# Side-chain changes in a minibinder against a putative LuxR-family regulator

The target is a putative LuxR-family regulator from Streptomyces.

Target sequence: MSSALLVPPPYRELRGTGADVVVLRCEDPAESFAVLLKAMGPMSAPVIVVSPRRDAETVVEVFRGGAGYLVDGDYCTCMLSSAVVAATVGHTYFSPVACAAIRDAARHLPGHGEERERLRSLLSPRERQIMELLSTGLGAQEIGLRLSLSEKTVRNNLSNIYAKLDARGGTEAVLRWLGAAPGVRV

Starting binder sequence: MKVRFKRIYKDEDGNIKTEVIVARSKDPDLIKFLRFLKRNKLKVIVIDEPTGDILFLEIVEEE

Computed backbone of the complex, before any changes:
């Protein structure tokens, strides 16, 4: 007998319910929240996570997924009401311990302007032109047409750019260029 | 106040079950919260992963 003794919630039954807010009570939000989002699909209701987990990594991951967070034992019924109101207007609500976790994580974010200027200084003027066009969603052929360069020449430049930005490819390079990556670390 | 919860869960055989739980509550904070939901016509669903339940927090028969 290999049947699981765990009986997971029937997440698929959420579709078509018309919920305005979904409250997810779970012990491991990083996994459970991802499963919930997948089950609800792209038109999902806002989510509020309730969990005993209070570590910054977990709370930040849920925050990045767009959900509010209430730590078990760290909220009252009035806070739940506030979290529901916040969710209905597109905001996220965090109980005090969860807020502290976000604040602690934010203390380690480097300045965006300094990192962007550092990355900019690594690139030649031609490389900067290519990166600006890449960041607007153009491919190598389109960039070449704009700059009167062959597609091969653009790809060669992109290879040099990726090396200078310590990026594995175009997506990562654009993310670093636009400041999605942290700024200067000291 | 009588509080009604609709419970949806999956039994050990994989069958989807629906159950209505009716309980009397005197907790003023819960009553206030439920009245807030009713007044604003908000549907809140609670997924209780430890038990495997999906709970619909709606409709209250006032006495």
């Amino acid at each position: 007998m290999s049947s699981a003794l765990l009986v997971p919630p029937p997440y698929r039954e959420l579709r078509g319910t018309g919920a305005d807010v979904v409250v997810l009570r779970c012990e491991d939000p990083a996994e459970s929240f991802a499963v919930l989002l997948k089950a609800m699909g792209p038109m999902s209701a806002p989510v509020i996570v309730v969990s005993p987990r209070r570590d910054a990594e977990t709370v930040v991951e849920v925050f990045r997924g767009g959900a509010g967070y209430l730590v078990d034992g760290d909220y009252c019924t009035c806070m739940l009401s506030s979290a529901v109101v916040a969710a209905t207007v597109g905001h996220t609500y965090f109980s005090p311990v969860a807020c502290a976790a976000i604040r602690d994580a934010a203390r380690h974010l480097p300045g965006h302007g300094e990192e962007r200027e550092r990355l900019r200084s690594l690139l030649s003027p031609r490389e900067r032109q290519i990166m600006e066009l890449l960041s607007t969603g153009l491919g190598a052929q389109e960039i070449g047409l704009r700059l009167s360069l062959s597609e091969k020449t653009v790809r060669n430049n992109l290879s040099n750019i990726y090396a200078k930005l310590d990026a594995r490819g175009g997506t990562e390079a654009v993310l670093r260029w636009l400041g999605a990556a942290p700024g200067v670390r000291v | 106040m009588k509080v009604r919860f609709k419970r949806i869960y999956k039994d050990e055989d994989g069958n989807i079950k629906t159950e209505v739980i009716v309980a009397r509550s005197k907790d003023p904070d819960l009553i206030k919260f439920l009245r807030f939901l009713k007044r604003n016509k908000l549907k809140v669903i609670v997924i209780d992963e430890p038990t495997g339940d999906i709970l619909f927090l709606e409709i209250v028969e006032e006495e």

All structures and effects on binding are computed with a model rather than measured.

(1) The starting binder serves as the parent sequence until a design improves on it. The first design changes tyrosine 9 to leucine and isoleucine 54 to arginine. Tyr9 only grazes target Pro10, while Ile54, in the binder's fourth strand, rests on target Pro10 and Leu14. The pair is predicted to weaken binding. Leu9 makes little contact, and Arg54 meets target Tyr11 and forms a salt bridge with Glu13. Binder residues 47 and 49 lose target Pro9, so lost nonpolar packing may outweigh the new charge pair.

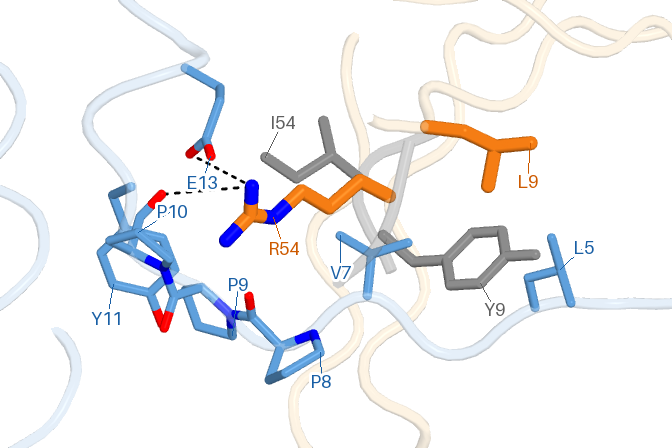
Isoleucine 54 to arginine and tyrosine 9 to leucine near target Pro10, Tyr11 and Glu13, with old side chains gray, new ones orange and target residues blue. These views use one predicted model apiece and draw its polar contacts as dashes; the text follows the consensus of the predictions, so the two can differ.

(2) Isoleucine 47 changes to serine and threonine 51 to isoleucine. Ile47, in the third strand, sits among target Pro9, Tyr11, Leu14, Val22, Leu24 and Leu36; loop residue Thr51 has no stable contact. This design is a far poorer predicted binder. Ser47 keeps the backbone hydrogen bonds to target Val23 and Arg25 but none of the packing, and Ile51 adds none. Vacating the hydrophobic patch is the likely cause.

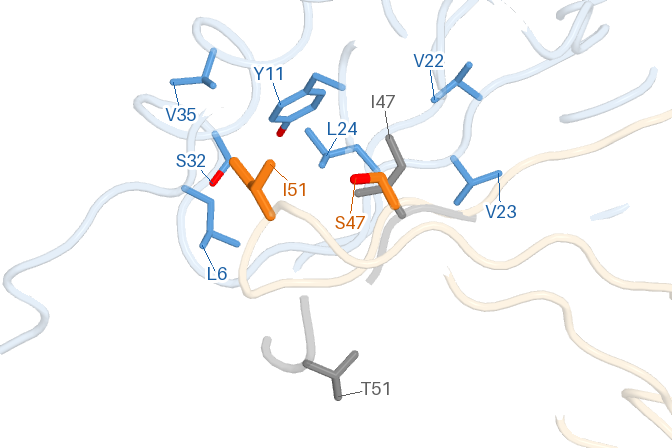
Isoleucine 47 to serine and threonine 51 to isoleucine, with target Tyr11, Val22 and Leu24.

(3) The changes are aspartate 29 to serine and glutamate 49 to leucine. Asp29, in the helix, touches target Thr77. Glu49, in a loop, lies against target Pro9 and Cys26, hydrogen-bonds to Tyr11 and Ser32, and pairs its backbone with Arg25. The effect is predicted to be neutral, and the parent sequence stays. Ser29 still touches Thr77. Leu49 keeps the backbone bond and adds packing against target Leu24 and Ser32, which may offset the lost side-chain hydrogen bonds.

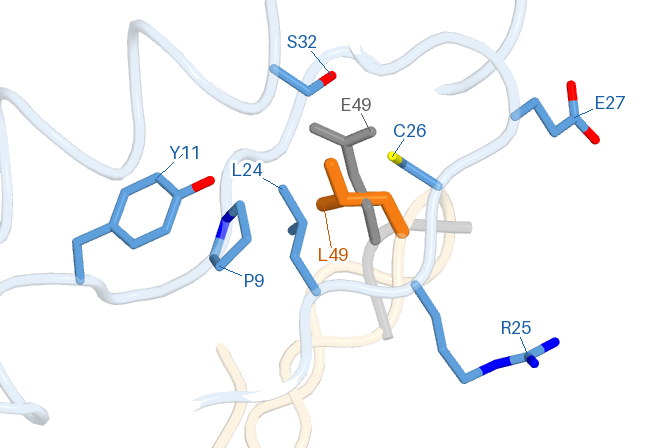
Glutamate 49 to leucine, with target Pro9, Leu24, Cys26 and Ser32.

(4) This design changes leucine 37 to isoleucine, at a helix position that skims target Val84, and isoleucine 54 to tyrosine, over target Pro10 and Leu14. It is predicted to destabilize the complex. Ile37 has no lasting contact, whereas Tyr54 adds target Pro9 and Tyr11 and hydrogen-bonds to the target backbone. However, binder Ile47 loses Tyr11 and binder Glu49 loses Pro9, suggesting that the ring competes with its neighbours.

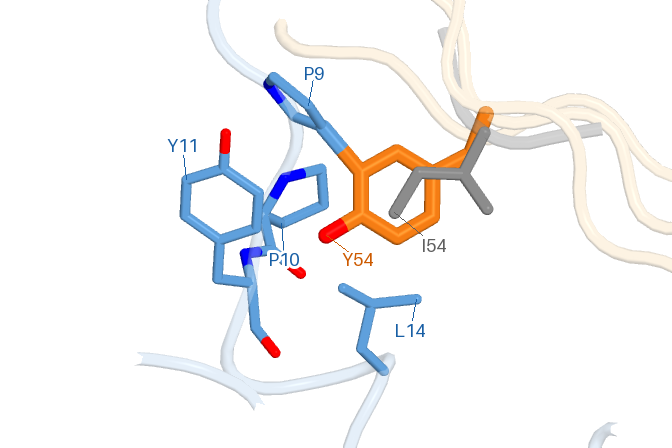
Isoleucine 54 to tyrosine, with target Pro9, Pro10, Tyr11 and Leu14.

(5) Leucine 42 changes to histidine and glycine 52 to phenylalanine. Leu42, in a loop, contacts target Asp20 and Thr88, while Gly52 brushes the target from Val7 to Pro10. Together they are predicted to be strongly deleterious. His42 contacts target Val84 instead, and Phe52 covers target Pro8 and Pro9 as binder Glu49 loses Pro9. Either the more polar histidine or the added bulk could be responsible.

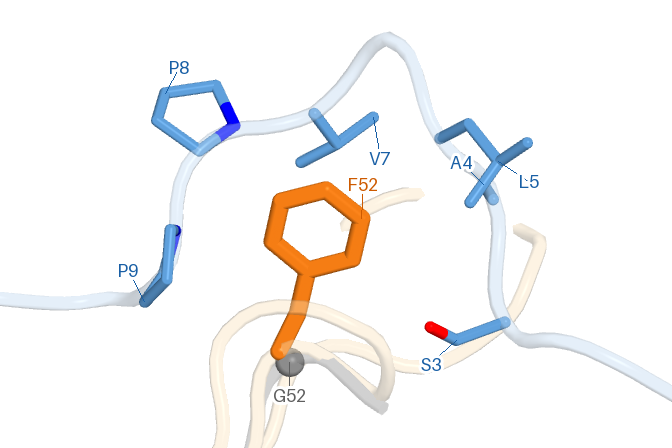
Glycine 52 to phenylalanine, with target Val7, Pro8 and Pro9.

(6) In the third strand, lysine 43 changes to leucine and isoleucine 45 to threonine. Their backbones pair with target Asp20, Val21 and Val23, and Ile45 also touches target Leu14, Thr17 and Ala19. Predicted binding is essentially unchanged. Thr45 gives up the packing, but the backbone bonds persist, so strand pairing appears to matter more here than these side chains.

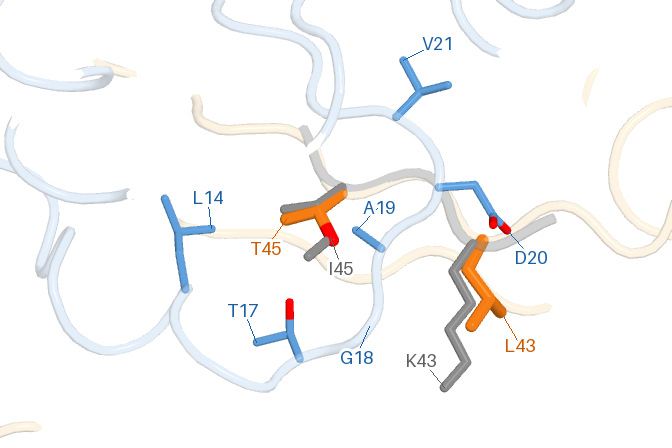
Isoleucine 45 to threonine and lysine 43 to leucine, with target Leu14, Thr17, Asp20 and Val21.

(7) The changes are lysine 43 to arginine and glutamate 49 to proline. The old residues make backbone bonds at opposite ends of the paired strand, Lys43 with target Asp20 and Val21, and Glu49 with target Arg25. The result is a poorer predicted binder. Arg43 gains a hydrogen bond to the backbone of target Thr17, but Pro49 loses the bond to Arg25. Proline has no amide hydrogen to donate, which plausibly explains the cost.

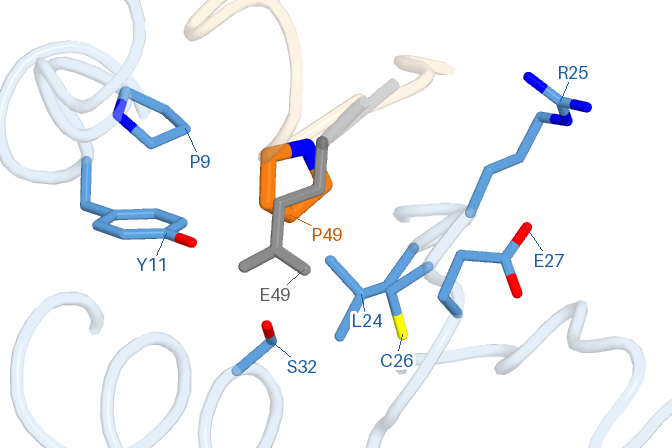
Glutamate 49 to proline, with target Leu24, Arg25 and Cys26.

(8) Isoleucine 47 changes to leucine and isoleucine 54 to valine. The former fills the target's hydrophobic patch, and the latter contacts target Pro10 and Leu14. These changes are predicted to be neutral. Leu47 keeps all its partners except target Pro9, and Val54 keeps Pro10. Similar aliphatic side chains apparently preserve enough of the fit.

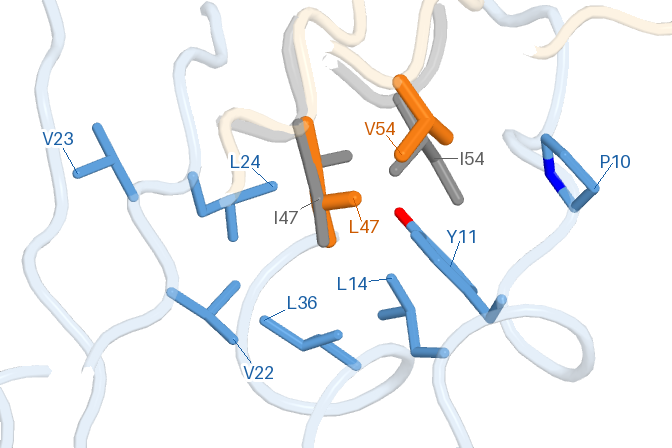
Isoleucine 47 to leucine and isoleucine 54 to valine, with target Pro10, Leu14, Val22 and Leu36.

(9) This design changes lysine 41 to arginine, in a loop that just reaches target Asp20, and isoleucine 54 to valine, over target Pro10 and Leu14. It is predicted neither to strengthen nor to weaken binding. Arg41 stays peripheral and Val54 holds both partners, so the extra carbon of isoleucine seems dispensable.

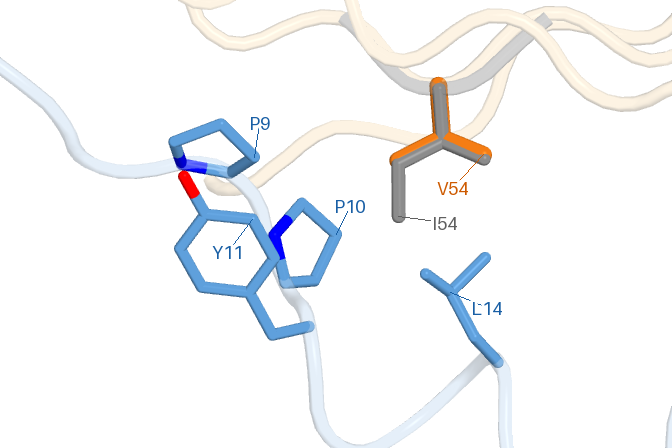
Isoleucine 54 to valine, with target Pro10 and Leu14.

(10) Lysine 43 changes to glutamate and isoleucine 54 to phenylalanine. Lys43 pairs with target Asp20 and Val21; Ile54 lies on target Pro10 and Leu14. The combination is predicted to be deleterious. Glu43 keeps its backbone bonds and Phe54 adds target Tyr11 and Glu13, so the contacts do not explain the result. Charge repulsion near Asp20 and a poorly fitting ring are both possible.

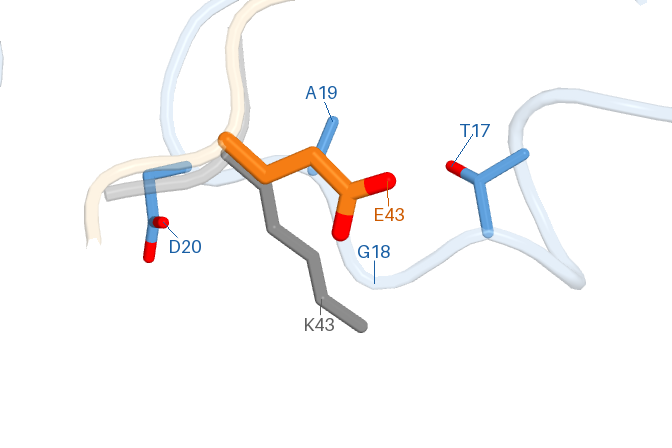
Lysine 43 to glutamate, with target Thr17, Ala19 and Asp20.

(11) The changes are phenylalanine 33 to leucine and isoleucine 54 to valine. Phe33 projects from the binder helix onto target Thr77, Leu80, Ser81 and Val84, while Ile54 meets target Pro10 and Leu14. The predicted stability of the complex is about the same. Val54 keeps its partners, and Leu33 retains only Ser81 and Val84. New contacts from binder Asp27 to target Thr77 and binder Asp29 to target Cys78 may compensate.

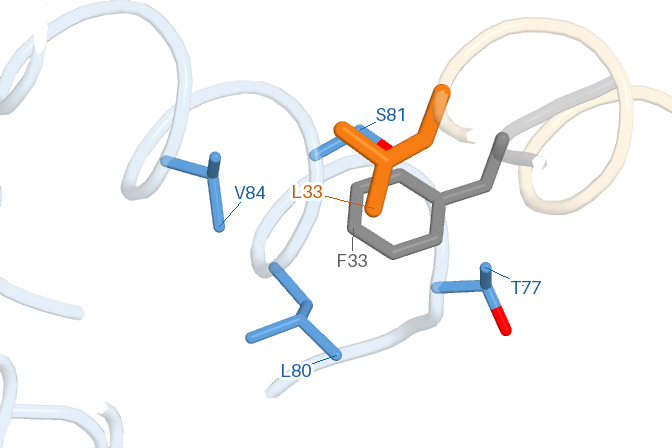
Phenylalanine 33 to leucine, with target Thr77, Leu80, Ser81 and Val84.

(12) This design changes lysine 43 to asparagine, opposite target Asp20 and Val21, and glycine 52 to leucine, where the binder lightly touches target Val7 to Pro10. It is predicted to weaken binding. Asn43 adds hydrogen bonds to the backbone of target Thr17 and Gly18, and Leu52 presses against target Val7 and Pro9. These gains do not account for the outcome, although design 5 also suggests that bulk at position 52 is unfavorable.

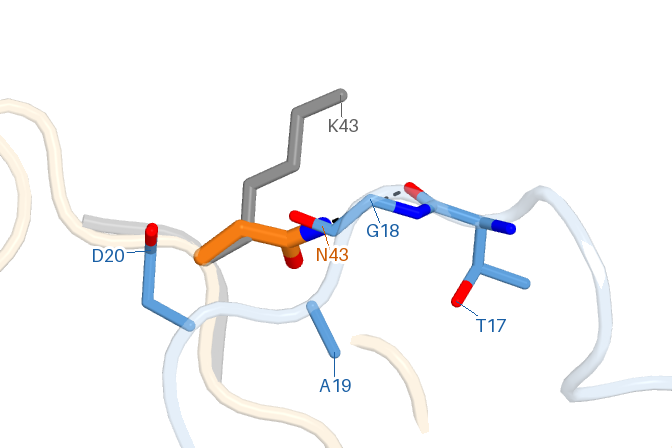
Lysine 43 to asparagine, with target Thr17, Gly18, Ala19 and Asp20.

(13) Phenylalanine 33 changes to alanine and phenylalanine 56 to glycine. Phe33 covers the target helix from Thr77 to Val84, and Phe56, in the fourth strand, touches target Thr17. The pair is predicted to destabilize the complex greatly. The binder can no longer be placed reliably, so its contacts are unknown. Removing both rings may cost interface packing and loosen the binder's own fold, but the two effects cannot be separated.

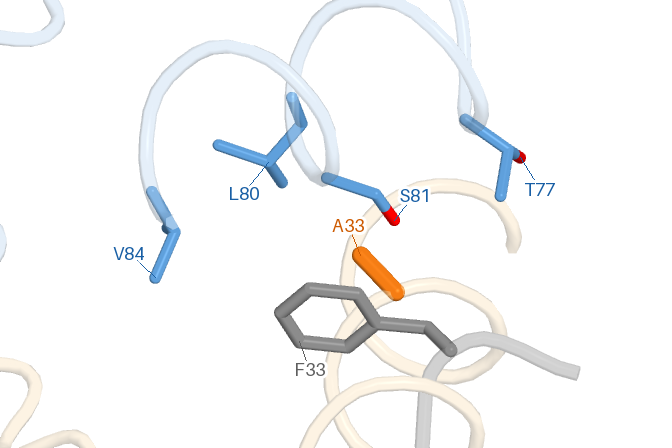
Phenylalanine 33 to alanine, with target Thr77, Leu80 and Val84.

(14) The changes are phenylalanine 33 to leucine and glutamate 49 to proline. Phe33 contacts the target helix, and Glu49 bonds to target Tyr11, Ser32 and Arg25. This is a poorer predicted binder. Leu33 behaves as in design 11, while Pro49 makes none of those hydrogen bonds. Because Leu33 is tolerated in that design, proline is the likelier cause.

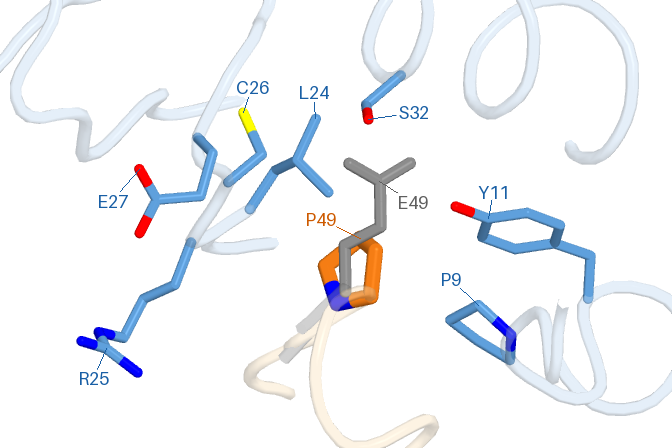
Glutamate 49 to proline, with target Pro9, Leu24 and Arg25.

(15) Glutamate 49 changes to lysine and isoleucine 54 to phenylalanine. Glu49 touches target Pro9 and bonds to Tyr11 and Ser32; Ile54 contacts target Pro10 and Leu14. The changes are predicted to weaken binding. Lys49 keeps its backbone bond but loses the side-chain bonds, and Phe54 trades Pro10 for Tyr11. Binder residues 47 and 49 both lose Pro9, consistent with a large residue at 54 disturbing this region, though lysine may contribute.

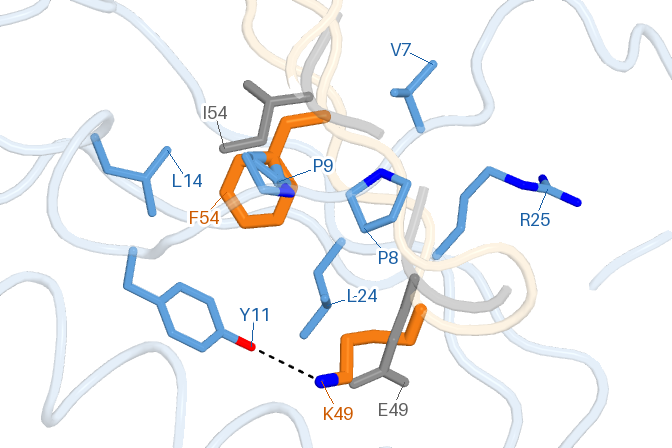
Glutamate 49 to lysine and isoleucine 54 to phenylalanine, with target Pro9, Tyr11, Leu14 and Arg25.

(16) This design changes lysine 26 to aspartate and aspartate 53 to glutamate. Lys26, in a loop, has no persistent target contact, and Asp53, in the fourth strand, grazes target Pro9. The pair is predicted to be beneficial, and the design becomes the parent sequence. Both new residues remain peripheral, while binder Phe36 gains target Val84 and binder Lys43 gains target Ala19. Direct contacts offer no explanation; a small shift in pose or an electrostatic effect is possible.

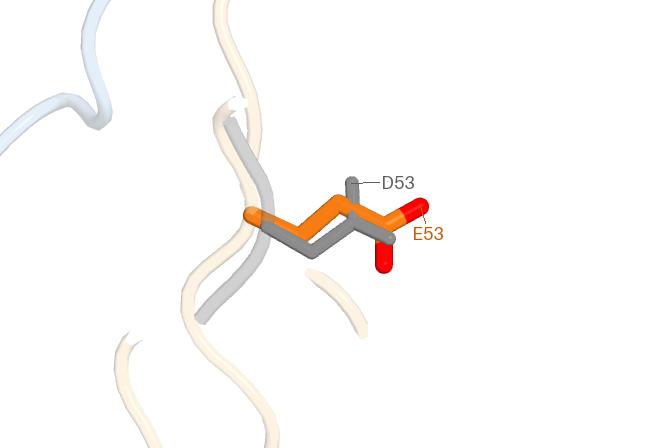
Aspartate 53 to glutamate, with no target residue near enough to be drawn.

(17) In the new parent sequence, isoleucine 47 changes to phenylalanine and proline 50 to glycine. Ile47 occupies the hydrophobic patch, and Pro50 skims target Leu6, Arg25 and Cys26. These changes are predicted to destabilize the complex. Phe47 keeps its backbone bonds but loses target Val22 and Leu36, and Gly50 only brushes Arg25. The flat ring may fit less well than a branched chain, or glycine may make the loop too flexible.

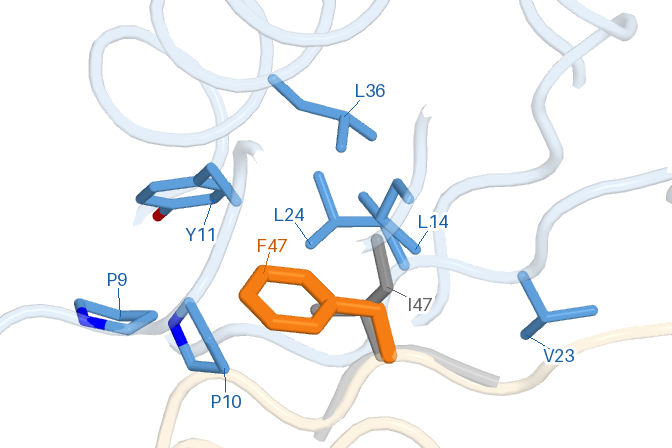
Isoleucine 47 to phenylalanine, with target Tyr11, Leu14, Leu24 and Leu36.

(18) Isoleucine 16 changes to valine and glutamate 49 to valine. Ile16, in the second strand, touches target Pro10 and Glu13; Glu49 contacts target Pro9 and Cys26 and bonds to Tyr11, Ser32 and Arg25. The pair is predicted to strengthen binding and is retained. Val16 keeps only Glu13, while Val49 keeps Pro9, Cys26 and the backbone bond to Arg25. Neither gains a contact. Valine may avoid the cost of partly burying a charge, but the neutral result with leucine in design 3 leaves this uncertain, and neither change is tested alone.

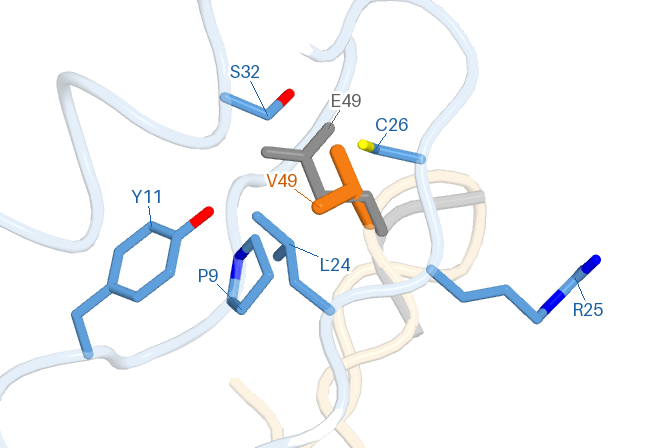
Glutamate 49 to valine, with target Pro9, Arg25 and Cys26.

Design 18 is the best predicted binder overall. It differs from the start by isoleucine 16 to valine, lysine 26 to aspartate, glutamate 49 to valine and aspartate 53 to glutamate.

Final binder sequence: MKVRFKRIYKDEDGNVKTEVIVARSDDPDLIKFLRFLKRNKLKVIVIDVPTGEILFLEIVEEE

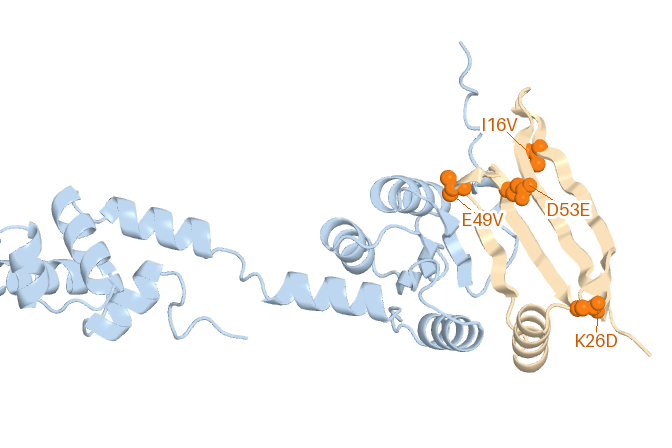
The final complex, with the target pale blue, the binder pale orange and the side chains that differ from the start as orange spheres.

The predictions favor a binder whose residues 43, 45, 47 and 49 pair through their backbones with target Asp20 to Arg25. Position 47 is best served by isoleucine or leucine in the hydrophobic patch around target Leu14, Val22 and Leu24. Position 45 tolerates threonine, and position 49 accepts valine, leucine or glutamate, all of which keep its backbone bond. Isoleucine or valine suits position 54, over target Pro10 and Leu14, and phenylalanine or leucine suits position 33, against the target helix. Binder Asp26 and Glu53 are favored as a pair, as are Val16 and Val49.

Since every change is made alongside another, what to avoid is inferred: serine or phenylalanine at 47, proline at 49, bulk at 52, aromatic residues or arginine at 54, and the joint loss of the large side chains at 33 and 56. Extra contacts alone do not reliably improve predicted binding to this target.